# Reshaping a minibinder against a bacterial C_GCAxxG_C_C family protein

The surface this minibinder covers is a patch of helices and glycine-containing loops, where charged side chains lie among leucines and exposed backbone. It belongs to a bacterial C_GCAxxG_C_C family protein.

Target sequence: MKKSSAADEAARVFDEGYNCAQAVFSVFAPRYGLDGETAAKAACAFGGGMGRGGDACGAVTGALMAIGLARGGGRTSDGDAKNAAYGAAREFMRRFRERNGAVACRELLGCEIGTPEGHERAKRAGLFDDLCPKLVRSAVEMLEEMLSE

Starting binder sequence: GEDEEEQEREYAEELEVLINRLRLIMRHYRRFREIEAQVEGGDEEGQRELEQQRDSIIESFRILIRQFRALIEKMAQ

Modelled complex:
């Protein structure tokens, strides 16, 4: 019997129809007291490079949300926690870029996905079936590494 | 016909996507080679990171090749 990893679970969440941000964030959010449904709602708009704008990949933004829960401050008086979260976010993005080549959806997918036509082109090329699950796994693996440090 | 012209446009658009992905993978590979030249043989953490980058680049090529083959198969139908 094969043991499931958090990366495998996030990829399954993505394959079920959730976007990359929802997949990454919802796997980590329960560890910090946020239920999966609420996590998925919070992450929803970050899919497609932030609402299909082609900017930061949903796997990246979902991971930054998880970093925020793990390290961030919830009040204006939490300046040290906020700075720690910024540092972790910058390091996550650096590692993600090195492992995957870019952080922007449009670069990773090879097309602008801010239009229905561009989104459909990426879908027809099979990128959501093959590439996006890889990016989701990579983000989760990096989160596991960084948050255990 | 009209359907054939639409299909040809869709195939051309898919090919453009794959070409853009190839450009990214090649840029990633060039960056990897620059870093590889800087990492010393005794740096176990650096060598592990290089291995992870190498594996990711190889997987990106495998995905690209699979998608290119799928496009060719669609065009042959």
């Amino acid at each position: 019997m094969k043991k499931s990893s958090a990366a495998d679970e996030a990829a399954r969440v993505f394959d079920e129809g959730y976007n990359c941000a929802q997949a990454v964030f919802s796997v980590f959010a329960p560890r910090y007291g946020l239920d999966g449904e609420t996590a998925a709602k919070a992450a929803c708009a970050f899919g497609g490079g932030m609402g299909r704008g082609g900017d930061a990949c949903g796997a990246v933004t979902g991971a930054l949300m998880a970093i925020g829960l793990a390290r961030g401050g919830g009040r204006t008086s939490d300046g040290d926690a906020k700075n720690a979260a910024y540092g972790a976010a910058r390091e996550f993005m650096r590692r993600f870029r090195e492992r995957n080549g870019a952080v922007a959806c449009r670069e990773l997918l090879g097309c602008e996905i801010g239009t229905p036509e561009g989104h459909e082109r990426a879908k027809r090329a099979g990128l959501f079936d093959d590439l996006c699950p890889k990016l989701v796994r990579s983000a989760v693996e990096m989160l596991e590494e960084m948050l255990s440090e | 016909g009209e359907d054939e012209e639409e299909q040809e446009r869709e195939y051309a658009e898919e090919l453009e996507v794959l070409i853009n992905r190839l450009r990214l993978i090649m840029r990633h590979y060039r960056r990897f080679r620059e870093i590889e030249a800087q990492v010393e043989g005794g740096d176990e953490e650096g060598q592990r990171e290089l291995e992870q980058q190498r594996d990711s680049i190889i997987e990106s090529f495998r995905i690209l090749i699979r998608q290119f083959r799928a496009l060719i198969e669609k065009m042959a139908q």

Every structure and binding outcome here comes from computation, not experiment. Each step makes replacements in the reference, the best version of the 77-residue binder so far. Residues numbered above 77 always belong to the target, and the others named here to the binder.

## Step 1: E59→L

Does E59→L outperform the starting design at binding? No, it is predicted to underperform. In helix 2, E59 rests against the target's K134, while the leucine variant cannot be placed reliably. Losing a negative charge beside that lysine may be the cost.

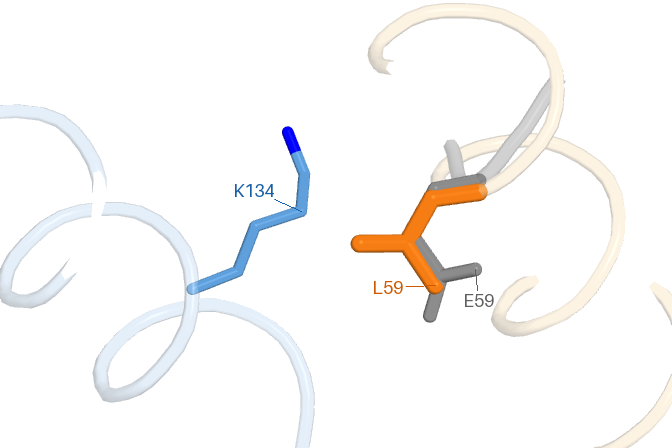
E59→L beside target K134, with the old side chain gray, the new one orange and the target's residues blue. Each close-up shows one of several predicted models, with close polar atoms joined by dashes; the text follows the consensus of the predictions, so the two can differ.

## Step 2: H28→M + Q53→M

What is the verdict on H28→M + Q53→M? Neutral, by prediction, so the reference stays. In helix 1, M28 still touches target N100 and G101 but loses histidine's contact with R99 and hydrogen bond to the E98 backbone. In helix 2, M53 only grazes E98, where glutamine rested. A new salt bridge from binder R31 to E98 may compensate.

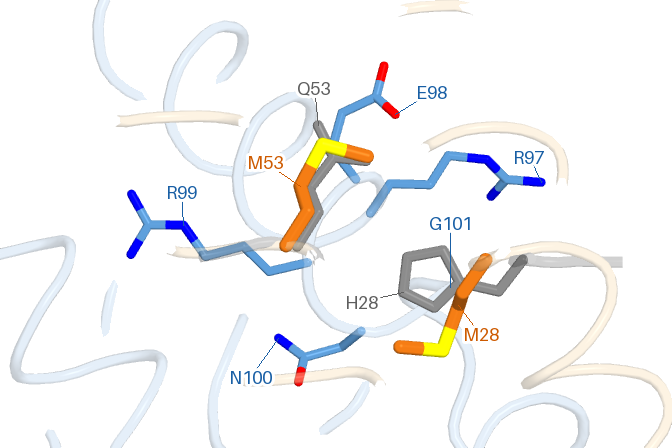
H28→M + Q53→M with target residues R97 through G101.

## Step 3: E49→R + Q67→N

Would you keep E49→R + Q67→N or drop it? Either way, modelled binding doesn't shift, and the reference stays. In helix 2, R49 turns a like-charge encounter with target E98 into a salt bridge, but nears the positive R94 and R95. N67 trades a hydrogen bond to the G126 backbone for one to D130. Gains and costs may cancel.

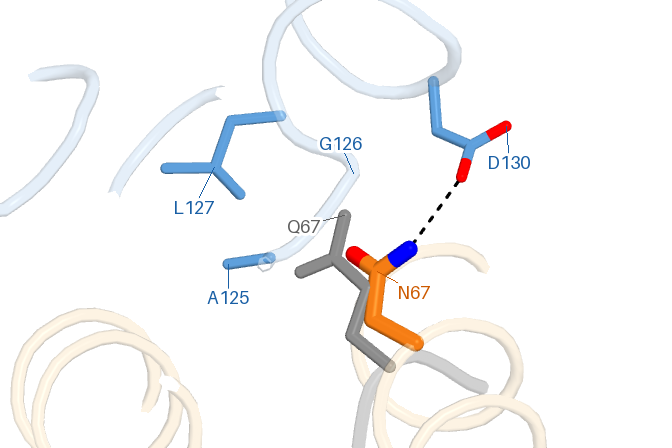
Q67→N near target A125, G126, L127 and D130.

## Step 4: E49→R + S60→D

Does E49→R + S60→D bind better than the reference? Yes, in the model, and it becomes the new reference. R49 again pairs with target E98, and D60 forms a salt bridge with K134, which serine hardly reached. Matching these charges along helix 2 plausibly outweighs losing binder R27's bridge to E107, though neither replacement is tested alone.

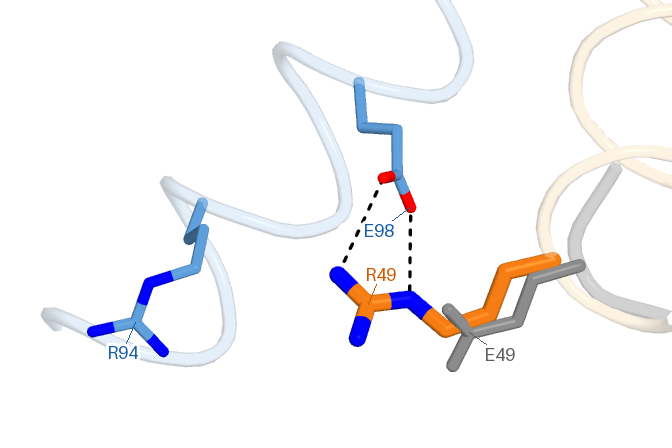
E49→R beside target R94 and E98.

## Step 5: V17→M + Q53→H

What is the verdict on V17→M + Q53→H? Computed to be neutral, so neither is kept. In helix 1, V17 touches target A125 and L127; the longer methionine leaves A125 and adds G110, C111, R121 and A122. H53 preserves glutamine's hydrogen bond to the E98 backbone. Nearby salt bridges rearrange, and the broader contact brings no net gain.

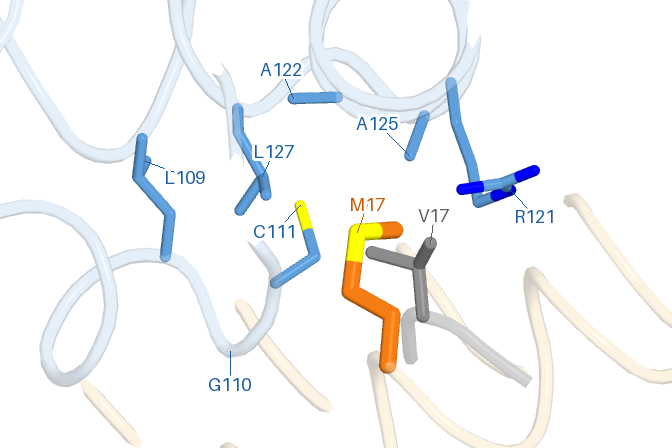
V17→M among target G110, C111, R121, A122, A125 and L127.

## Step 6: E10→L

Is E10→L worth keeping? It makes no difference to predicted binding, and the reference stands. Early in helix 1, leucine lies against target R124 as glutamate did. Binder E14 meanwhile loses its salt bridge with R124 and gains contact with A125.

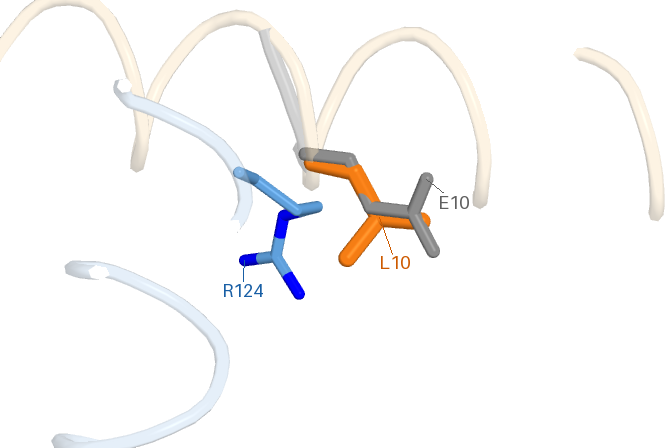
E10→L beside target R124.

## Step 7: E10→Q + R31→K

Does E10→Q + R31→K outperform the reference? No, it is expected to bind less well. In the reference, E10 touches target R124, and R31 in helix 1 hydrogen-bonds to the G101 backbone. Lysine may not reproduce that bond, but the variant's placement is uncertain and neither replacement can be singled out.

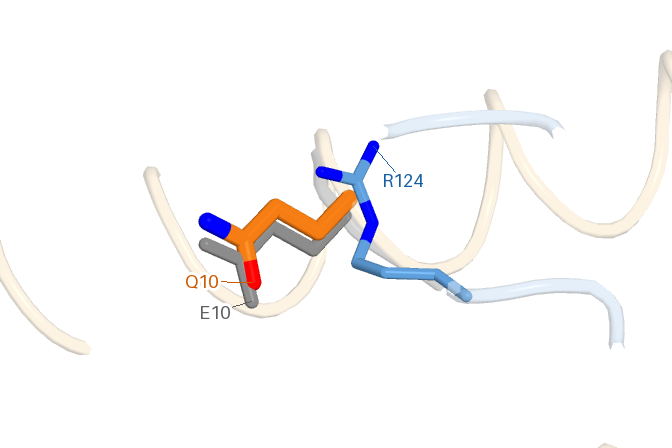
E10→Q beside target R124.

## Step 8: N20→L + E59→Y

What is the verdict on N20→L + E59→Y? Detrimental in the prediction, with no dependable bound arrangement. Leucine's side chain cannot make the hydrogen bond from N20, in helix 1, to the target's G110 backbone, and tyrosine removes the charge beside K134. Either loss could matter.

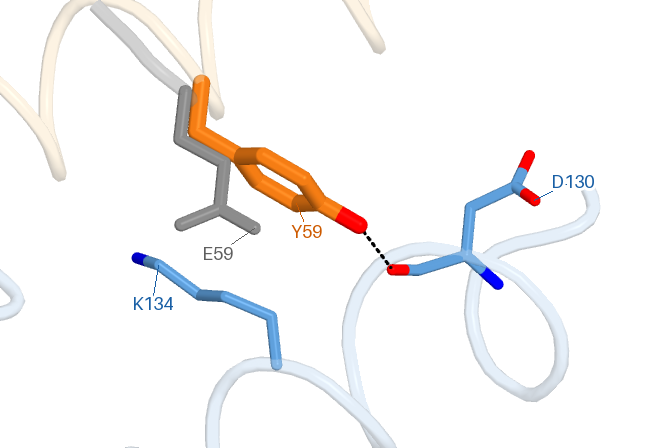
E59→Y near target D130 and K134.

## Step 9: E10→M + R49→E

Would you keep E10→M + R49→E? Drop it; predicted binding suffers. Methionine removes an acid beside target R124, and glutamate replaces R49's attraction to E98 with a like charge. Repulsion is a reasonable suspect, but the model offers no trustworthy complex to check.

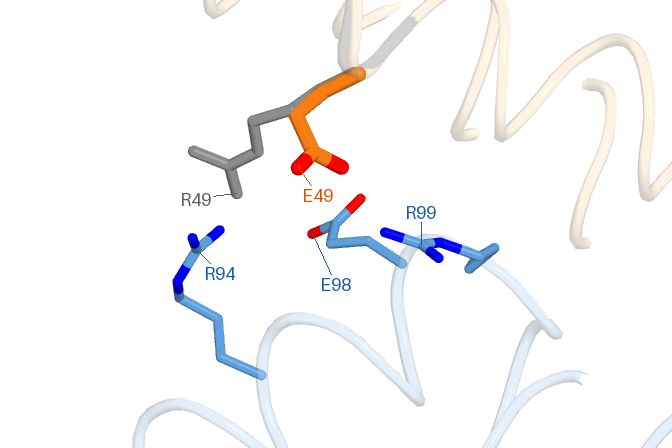
R49→E near target R94, E98 and R99.

## Step 10: E10→R + R49→W

Does E10→R + R49→W beat the reference? No, its computed binding is far worse, and its position on the target is unresolved. R10 would bring positive charge toward target R124, while the bulky, neutral W49 cannot form a salt bridge with E98.

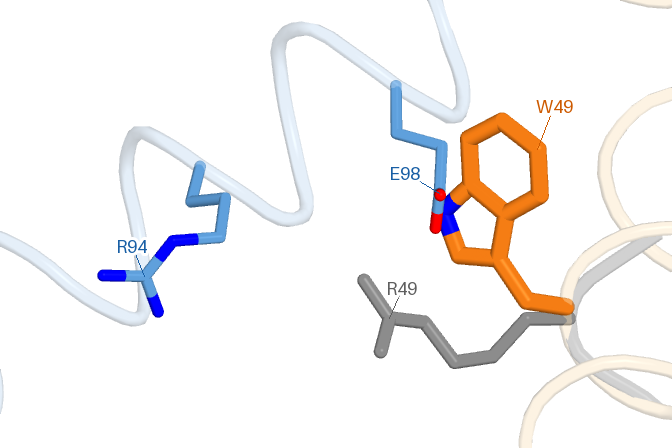
R49→W near target R94 and E98, with the variant laid onto the earlier design's pose.

## Step 11: E10→R

What is the verdict on E10→R alone? Detrimental, as modelled. Arginine touches target R124 as glutamate did, but the two positive charges probably repel. The loss is smaller than in step 10, suggesting that W49 adds harm of its own there.

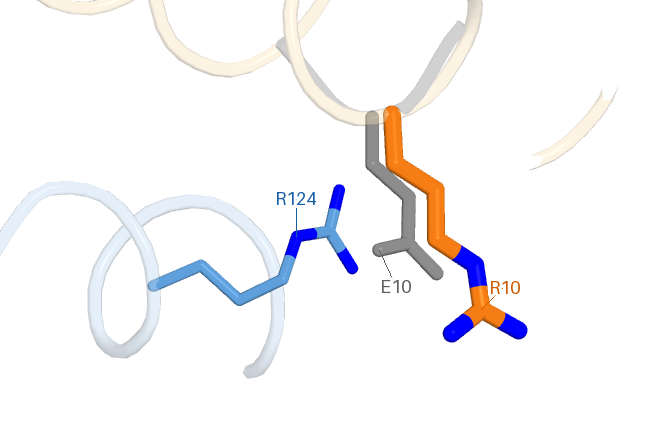
E10→R beside target R124.

## Step 12: H28→M + Q67→N

Would you keep H28→M + Q67→N or drop it? Keep it; predicted binding improves greatly, making this the reference. M28 gives up histidine's bond to the target's E98 backbone but stays against N100 and G101. The shorter N67 retains a hydrogen bond to the A125 backbone and switches from G126 to D130, a good acceptor for its amide.

Elsewhere, binder E13 gains a salt bridge with R121. Both replacements appeared in neutral pairs earlier, so their setting seems to matter; the contacts alone don't explain so large a gain.

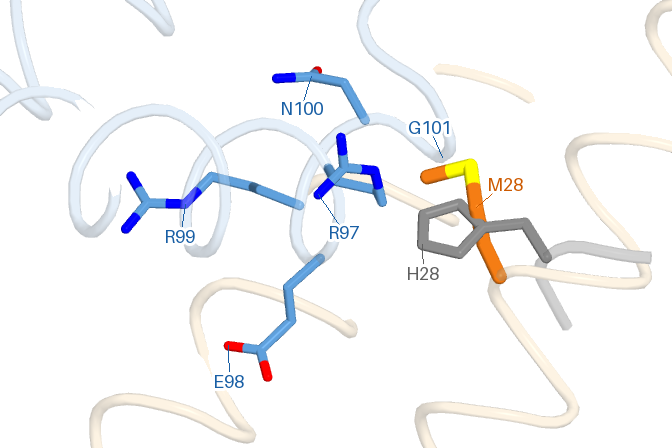
H28→M with target residues R97 through G101.

## Step 13: E59→R + I63→V

Does E59→R + I63→V outperform the reference? No, it is predicted to fall far short. Both original helix 2 residues lie against target K134. R59 scarcely reaches it, and the smaller V63 keeps only its contact with D130. Like charges and thinner packing around the lysine may both contribute.

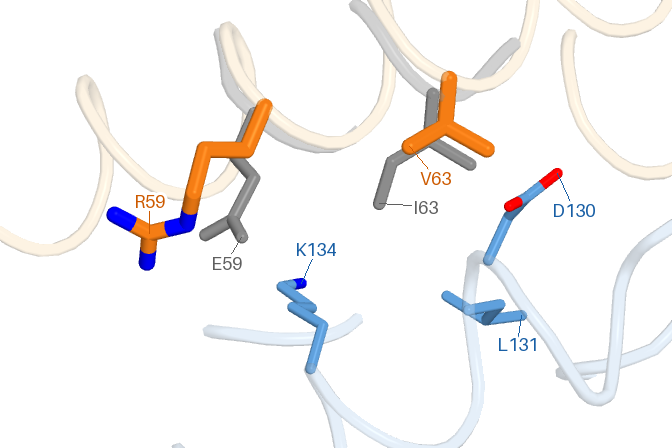
E59→R + I63→V near target D130, L131 and K134.

## Step 14: E14→V

What is the verdict on E14→V? Beneficial by prediction, and it joins the reference. In helix 1, valine gives up a salt bridge with target R124 but still lies against it and also reaches A125, while binder E10 takes over the bridge. A compact nonpolar group probably suits alanine and the hydrocarbon stem of arginine.

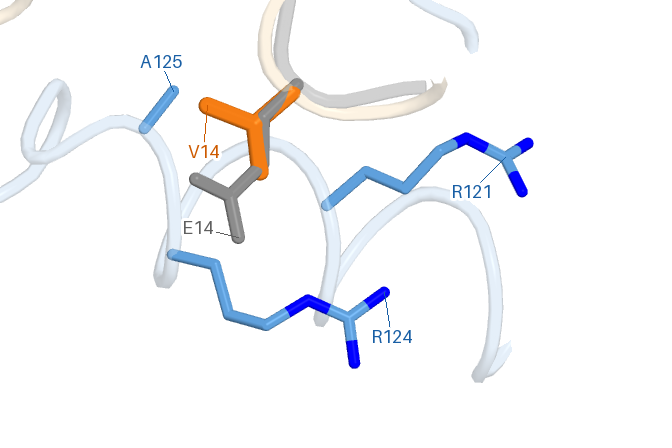
E14→V near target R121, R124 and A125.

## Step 15: E10→L + L24→M

Would you keep E10→L + L24→M? Either choice leaves computed binding about the same, so the reference holds. L10 loses the salt bridge and only brushes target R124. In helix 1, M24 stays on G101 but exchanges L108 for E107, apparently a tolerable shift.

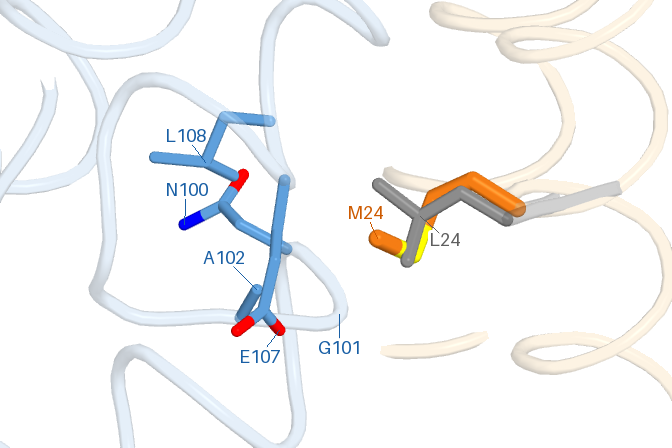
L24→M near target G101, E107 and L108.

## Step 16: E10→L

With V14 in place, does E10→L outperform the reference? No, they are predicted to perform alike, and E10 stays. Leucine replaces the salt bridge to target R124 with simple packing, suggesting that this bridge is dispensable.

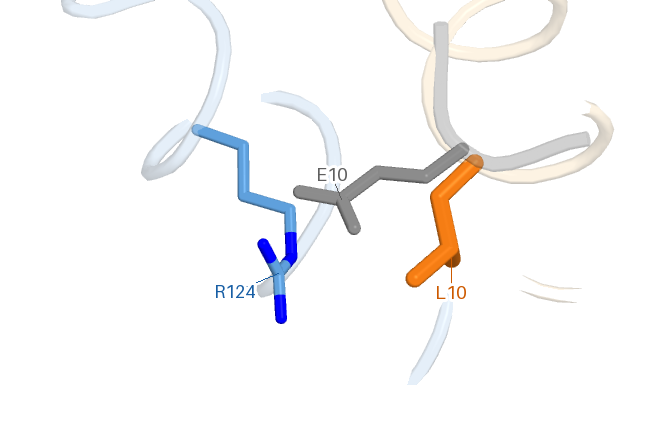
E10→L next to target R124.

## Step 17: E10→L + Q53→R

What is the verdict on E10→L + Q53→R? Neutral in the model, so neither is adopted. L10 again gives up the bridge to target R124, while R53 adds one to E98, which glutamine merely touched. Binder R49 already pairs with E98, so another arginine may offer little.

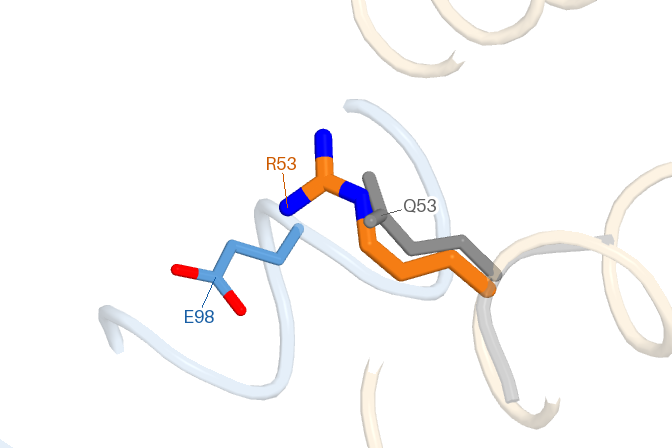
Q53→R beside target E98.

## Step 18: S56→M + R66→G

Would you keep S56→M + R66→G or drop it? Drop it; binding is expected to suffer. In helix 2, S56 hydrogen-bonds to the target's R99 backbone and to K134, whereas methionine only leans on K134. Glycine erases R66's salt bridge with D130 and makes no lasting contact. The lost polar links are the likely cause, in unknown shares.

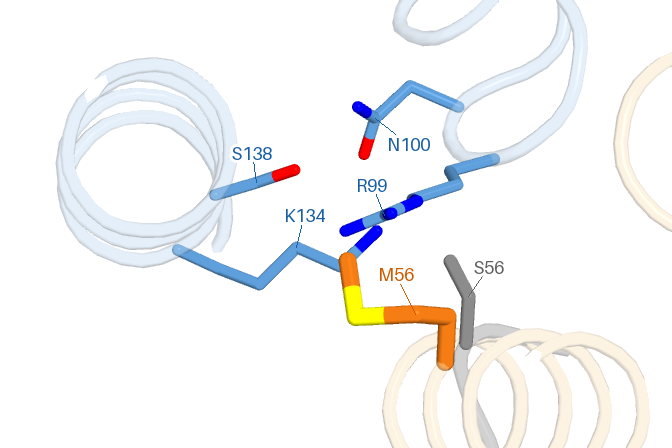
S56→M near target R99, N100, K134 and S138.

## The resulting design and what the target favors

The best design comes from step 14 and carries E14→V + H28→M + E49→R + S60→D + Q67→N. It is predicted to bind far better than the start, with a confidently modelled interface.

Final binder sequence: GEDEEEQEREYAEVLEVLINRLRLIMRMYRRFREIEAQVEGGDEEGQRRLEQQRDSIIEDFRILIRNFRALIEKMAQ

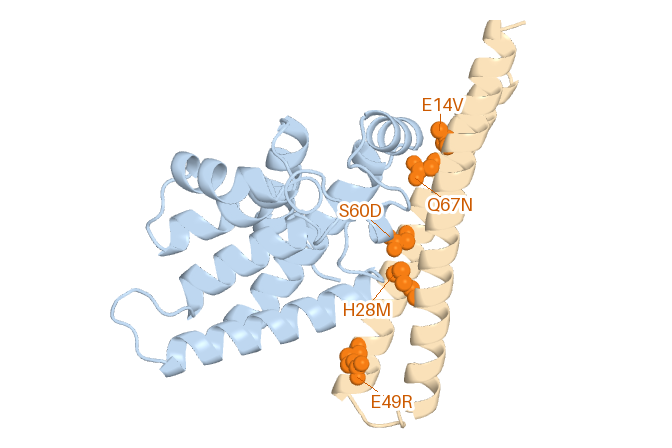
The whole final complex, with the target pale blue, the binder pale orange and side chains that differ from the start as orange spheres.

Along binder helix 1, the predictions favor a compact nonpolar residue at 14, against target R124 and A125. They also favor methionine at 28 over N100 and G101, introduced together with helix 2's N67, which bonds to A125 and D130. Binder N20 and R21 hydrogen-bond to the target backbone, though neither is tested alone.

Along helix 2, the favored designs complement the target's charges: arginine at 49 for E98, acids at 59 and 60 around K134, and arginine at 66 for D130. S56 supplies hydrogen bonds and I63 nonpolar packing. Much of this evidence comes from paired replacements.

Binder positions 17, 24 and 53 tolerate the alternatives tried, and position 10 accepts leucine. The predictions argue against arginine at 10, giving up E59 or R49, and stripping the polar side chains from 56 and 66 together.